# Designing a minibinder for endonuclease YncB

The target is YncB, a thermonuclease-family endonuclease from Pseudomonadota, and the binder is a 64-residue minibinder. All structures and changes in binding described here come from computational prediction, with nothing measured in the lab.

Target sequence: MSLWRVILISAISTTALAEEPPVSCRVVGVHDGDTLTCLTADQRQIKVRLGEIDAPEIKQPWGDRSKQGLSNLCFGRQATLNVQDTDRYGRTVARVICDGRDANVEQLHAGLAWLYRQYLRDTALIAIEQESIKAKRGLWGDAQPIPPWEWRRGIRENGQPAQPPSPAAPITKPDAPLSTFTCSGKTRCGQMTSCAEARFYLEQCGVIRLDGDHDGTPCESICR

Starting binder: QDFDEDSELVQRFLEVLFELAQEQAGDNLEEALKVVIKYAKYNKDFSPEQVKKLARRVIERMLQ

The starting design meets the target with its first two helices. On helix 1, Leu9, Phe13 and Val16 gather around the target's Phe75, while Arg12 hydrogen-bonds to the target backbone at Ser71, Asn72 and Phe75. Further along, Leu20 rests against the target's Val28, and Glu19 and Glu23 form salt bridges with its Arg26.

On helix 2, Tyr39 and Tyr42 lie against the target's strands near Val28 and Gln45, and Asn43 bonds to the backbone of its Val30. In the loop that follows, the binder's Asp45 pairs with the target's Lys67. Each trial is built on, and compared with, the current lead, which at first is this design.

## Helix 2 and the target's strands

The first trial puts glutamate in place of Asn43 and asparagine in place of Lys44, and the pair is expected to help greatly. The binder shifts its pose. Asn43 had bonded to the backbone of the target's Val30 and touched Phe75; Glu43 makes a backbone-to-backbone bond with Val30 and hydrogen-bonds to His31 and Thr37. Lys44 had only grazed the target's Lys67, whereas Asn44 bonds to the backbone of Val28 and Val30, lies against Gly29 and Phe75, and reaches Lys67 through its own backbone.

A short amide suits exposed strand backbone because it can both donate and accept hydrogen bonds. The new network probably outweighs the contacts lost by the binder's Leu9 and Tyr42, though neither substitution can be credited alone. Both are carried forward.

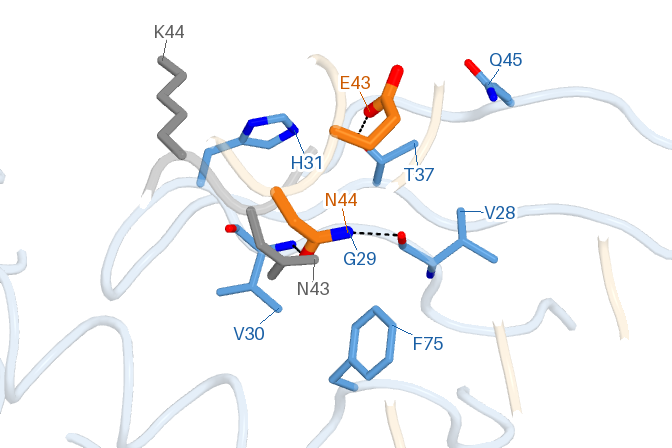
Glu43 and Asn44 replacing Asn43 and Lys44 near the target's Val28 to His31, Thr37 and Phe75, with old side chains in gray, new ones in orange and target residues in blue. Dashes in these pictures mark polar contacts in a single prediction; the text counts only contacts that most of the models share.

Tyrosine in place of Lys38, also on helix 2, is expected to help. Both side chains merely brush the target's Gln45, so the contacts do not explain the gain. Tyr38 joins the current lead.

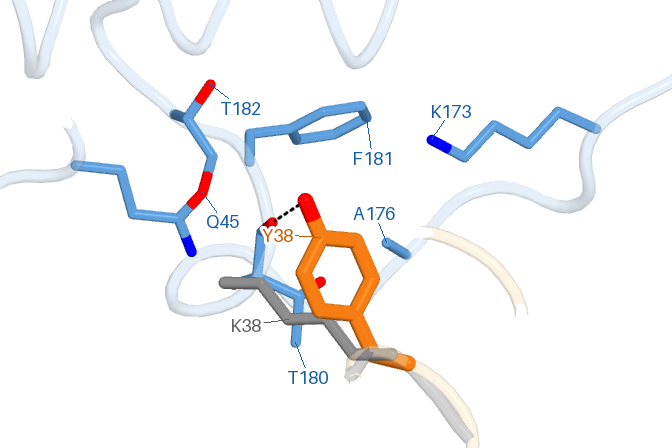
Tyrosine in place of Lys38, with the target's Gln45, Lys173 and Thr180 to Thr182.

## Helix 1 at the Phe75 loop

Isoleucine in place of Gln1, together with tyrosine in place of Arg12, is expected to hurt. At the binder's tip, Ile1 settles against the target's Gln68, which Gln1 hardly reached. Tyr12 lies on the target's Phe75 and Gly76 and bonds to the Gly76 backbone, but the arginine's bonds to Ser71, Asn72 and Phe75 are gone. The pose moves, and the binder's Leu9 leaves Ser71. Arginine can donate hydrogen bonds to several backbone carbonyls at once, which a single hydroxyl cannot match, so position 12 is the likelier cause. Neither substitution is kept.

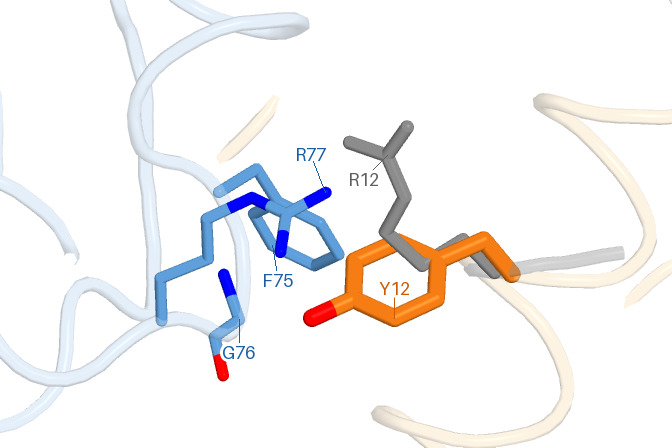
Tyrosine in place of Arg12, beside the target's Phe75, Gly76 and Arg77.

The next trial combines lysine in place of Arg12 with methionine in place of Tyr38, and is expected to hurt badly. In a shifted pose, Lys12 rests on the target's Phe75 and Gly76 without the arginine's backbone bonds, and its positive charge still sits near the target's Arg77. Met38 finds the target's Ile208, where Tyr38 had only skimmed Gln45. Keeping the charge at position 12 seems insufficient, although losing the tyrosine may also contribute.

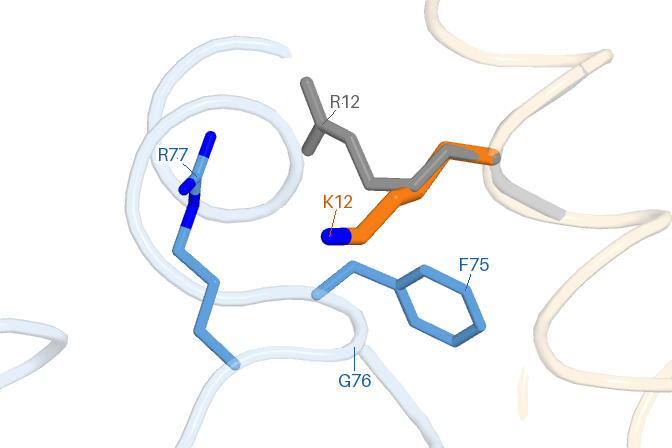
Lysine in place of Arg12, with Phe75, Gly76 and Arg77 of the target.

Lysine in place of Phe13 is expected to hurt. It still touches the target's Phe75, and the binder's Tyr38 gains a contact with Ile208. A flexible, charged chain is probably a poorer partner for the Phe75 ring than another aromatic ring, so Phe13 stays.

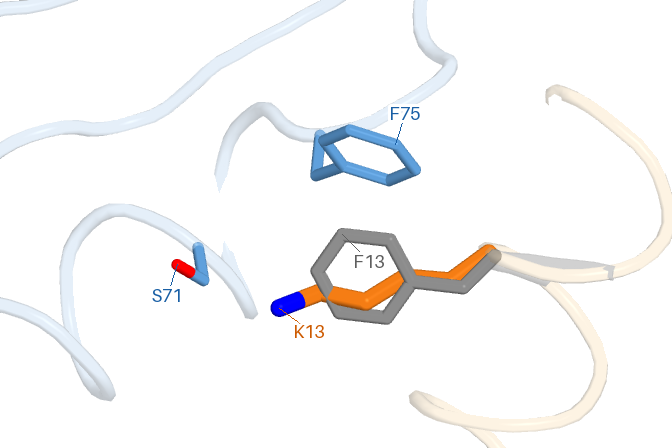
Lysine in place of Phe13, next to the target's Ser71 and Phe75.

## The edge near Arg26

With methionine in place of Glu23 and tyrosine in place of Gln24, binding is expected to stay about the same. The old residues both hydrogen-bond to the target's Gln43, and Glu23 also pairs with its Arg26. The new ones simply lean on Gln43, while the pose adjusts and the binder's Tyr39 packs against the target's Gln45. Packing may make up for the lost polar bonds, or those bonds may be worth little at the end of helix 1. The current lead is unchanged.

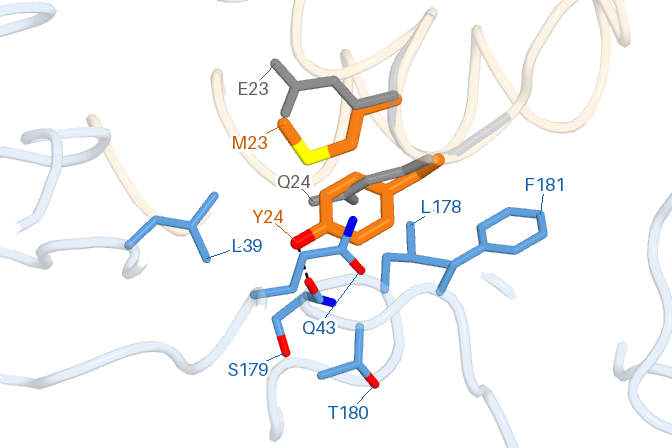
Methionine and tyrosine in place of Glu23 and Gln24, near the target's Leu39, Gln43 and Leu178 to Phe181.

## The strand surface around Val30

Glutamine in place of Tyr38 plus valine in place of Asn44 is expected to hurt severely. The variant has no reliable predicted pose, so its contacts cannot be read. Valine has no side-chain group to reproduce Asn44's bonds to the target's Val28 and Val30, and its branched shape is less suited to a helix. These are plausible causes, but the effect cannot be separated from that of removing Tyr38.

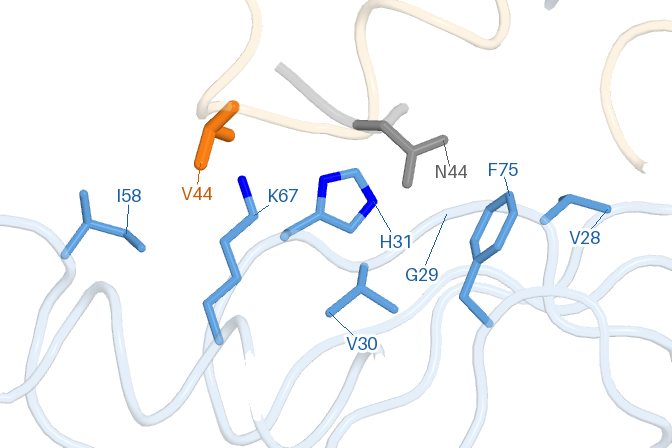
Valine in place of Asn44, laid onto the current lead's pose beside the target's Val28 to His31, Lys67 and Phe75.

Tyrosine in place of Arg12, this time with glutamine in place of Glu43, is also expected to hurt a great deal. Tyr12 again trades the arginine's bonds for one to the target's Gly76, and Leu9 loses the target's Ser71 as the pose shifts. The binder's Gln43 keeps the bonds to Val30, His31 and Thr37 but, being neutral, loses the salt bridge that Glu43 makes with the target's Lys47 in the current lead. New contacts from the binder's Lys34 and Tyr38 to the target's His214 and Gly206 do not compensate. The larger loss than in the earlier Tyr12 trial suggests that the negative charge matters, though the comparison does not isolate it.

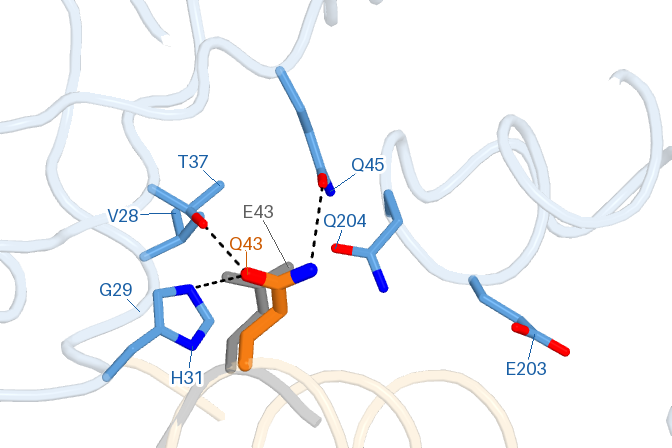
Glutamine in place of Glu43, with the target's Val28, His31, Thr37, Gln45 and Glu203.

On its own, arginine in place of Glu43 is expected to hurt. The longer side chain still touches the target's Thr37 but reaches toward Gln45, Glu203 and Gln204, giving up the bonds to Val30 and His31 and the Lys47 salt bridge. Helix 2 also gains contacts with the target's Gly206, Ile208 and His214. Even so, the site appears to prefer an acid that complements Lys47, and Glu43 is retained.

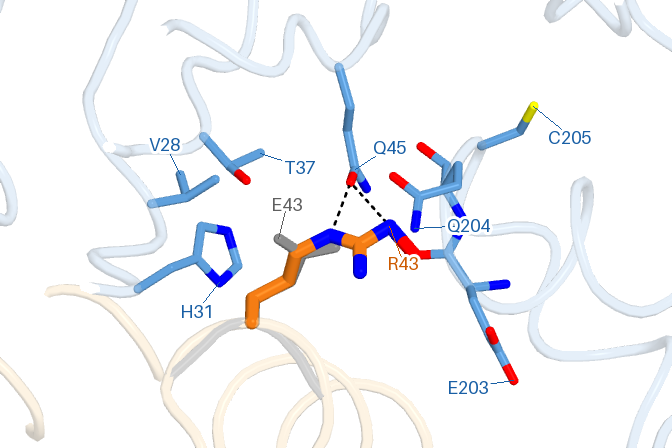
Arginine in place of Glu43, among the target's His31, Thr37, Gln45, Glu203 and Gln204.

## Both helices and the adjoining loop

Tryptophan in place of Val16 is expected to hurt heavily. Val16 fits against the target's Phe75 and Gly76, and with tryptophan no dependable pose emerges. The likely reason is that a large indole has no room where helix 1 runs close to the target.

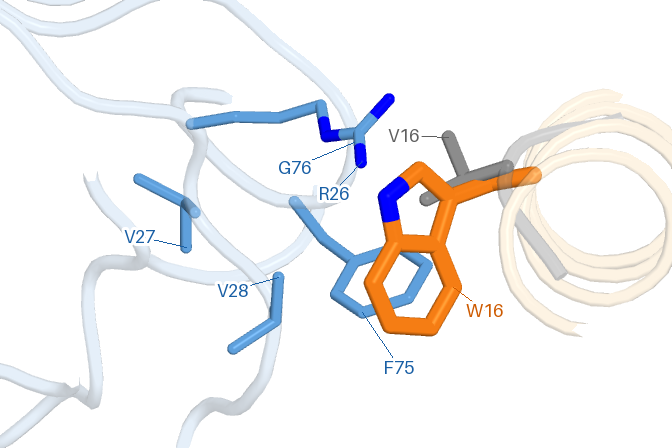
Tryptophan in place of Val16, with the target's Arg26 to Val28, Phe75 and Gly76.

Serine in place of Glu8 is expected to make no real difference. The glutamate on helix 1 only just reaches the target's Arg77, and serine has no consistent target contact. The position seems peripheral, and the substitution is not adopted.

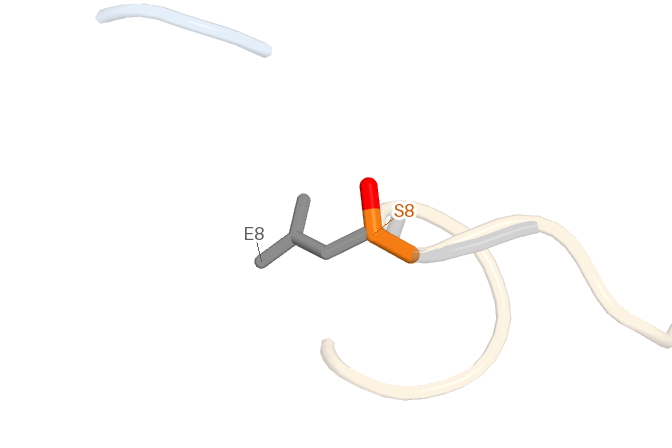
Serine in place of Glu8, with no target residue close enough to draw.

A large loss is expected from lysine in place of Arg12 combined with asparagine in place of Glu43. Lys12 touches only the target's Gly76 and makes none of the arginine's backbone bonds. Asn43 keeps the backbone bond to the target's Val30 and still touches Thr37, but its shorter, neutral side chain loses the hydrogen bonds to His31 and Thr37 and the pairing with Lys47. Both helices give up polar anchors, and the share of each is unknown.

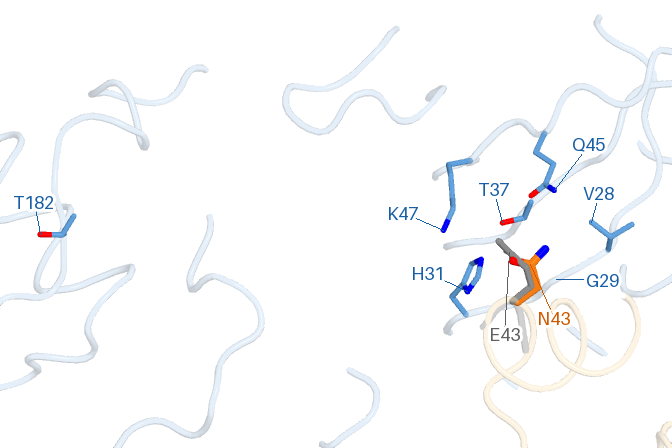
Asparagine in place of Glu43, near the target's His31, Thr37, Gln45 and Lys47.

Methionine in place of Glu19, with asparagine in place of Tyr38, is expected to hurt considerably. Met19 cannot keep the salt bridge to the target's Arg26, and Asn38 has as little contact with the target's Gln45 as the tyrosine did. Elsewhere, the binder's Glu43 loses its bond to His31 and Asn44 comes away from Phe75. The broken salt bridge and a less well seated helix 2 may both play a part.

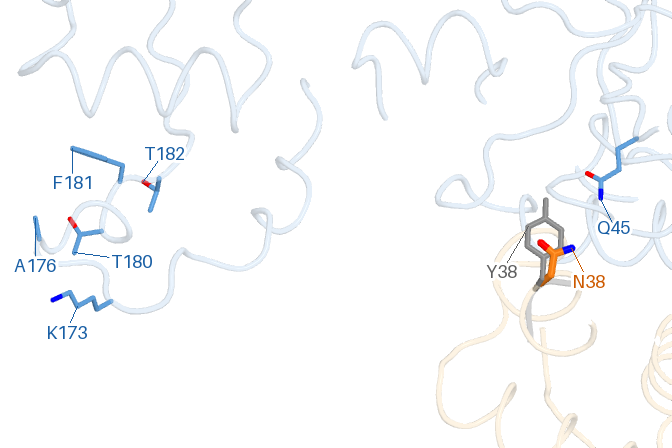
Asparagine in place of Tyr38, with the target's Gln45, Lys173 and Thr180 to Thr182.

Threonine in place of Arg12, with no other change, is expected to hurt. Thr12 touches the target's Phe75 but makes none of the backbone bonds to Ser71, Asn72 and Phe75. This trial isolates position 12, and it suggests that those bonds are worth more than any repulsion from the target's nearby Arg77.

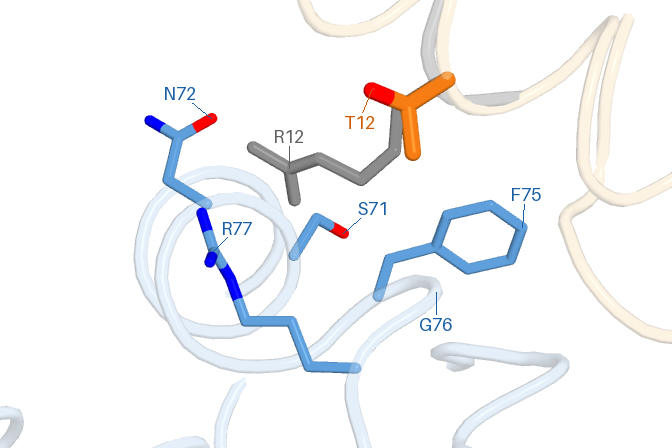
Threonine in place of Arg12, facing the target's Ser71, Asn72 and Phe75 to Arg77.

Methionine in place of Leu9, along with glycine in place of Asp45, is expected to help. In the current lead Leu9 touches only the target's Ser71, while the longer, flexible Met9 reaches Phe75 as well. Gly45 gives up the salt bridge to the target's Lys67, and Arg12 loses its bond to Ser71. Meanwhile the binder's Lys34, Tyr38 and Tyr42 gain contacts with the target's His214, Ile208 and Glu203, respectively. Methionine may cover Phe75 better, and glycine may free the loop so that helix 2 can settle, but their effects are not separated. Both are kept.

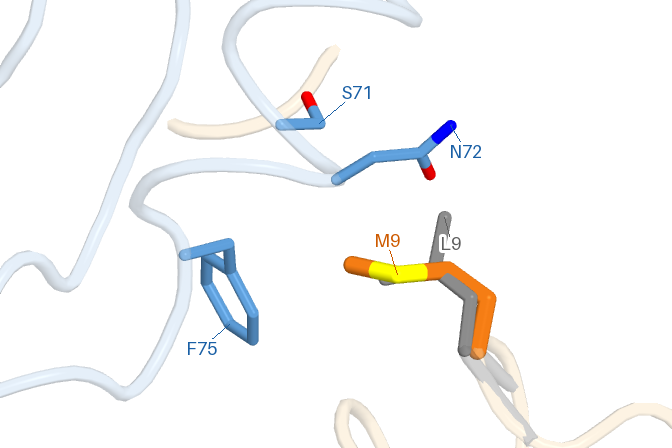
Methionine in place of Leu9, beside the target's Ser71, Asn72 and Phe75.

## What the target wants

The best design overall carries Met9, Tyr38, Glu43, Asn44 and Gly45. Its interface is confidently modelled, and it is predicted to bind far better than the starting design.

Final binder: QDFDEDSEMVQRFLEVLFELAQEQAGDNLEEALKVVIYYAKYENGFSPEQVKKLARRVIERMLQ

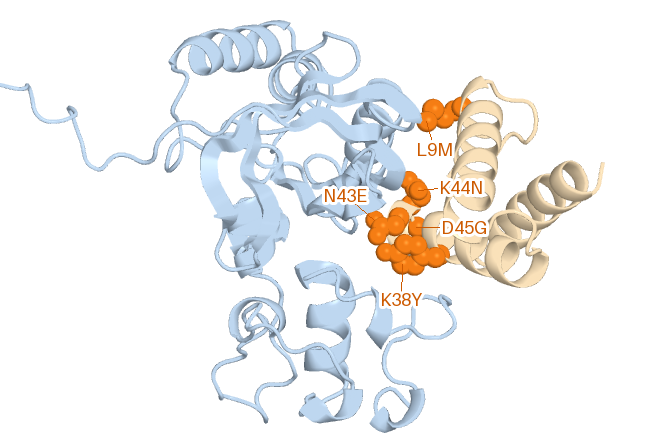
The whole final complex, with the target in pale blue, the binder in pale orange and the side chains that differ from the start as orange spheres.

On helix 1, the predictions favor a nonpolar cluster around the target's Phe75, with methionine at binder position 9, an aromatic ring at 13 and a small side chain such as valine at 16. They favor arginine at 12, apparently for its bonds to the target backbone. An acid at 19 facing the target's Arg26 is worth keeping on weaker evidence, while positions 8, 23 and 24 look more tolerant.

On helix 2, they favor glutamate at 43, to meet the target's His31, Thr37 and Lys47, and asparagine at 44, to bond to the backbone of Val28 and Val30. Tyrosine is preferred at 38, where it ends up against the target's Gln45 and Ile208, though the reason for its initial benefit is unclear. Glycine at 45 is favored in combination with Met9, despite the lost salt bridge.

The predictions argue against bulk at 16, lysine at 13, a positive charge at 43 and replacing Arg12. Neutral amides at 43 and valine at 44 also look unpromising, although in the later designs each was tried only alongside another substitution.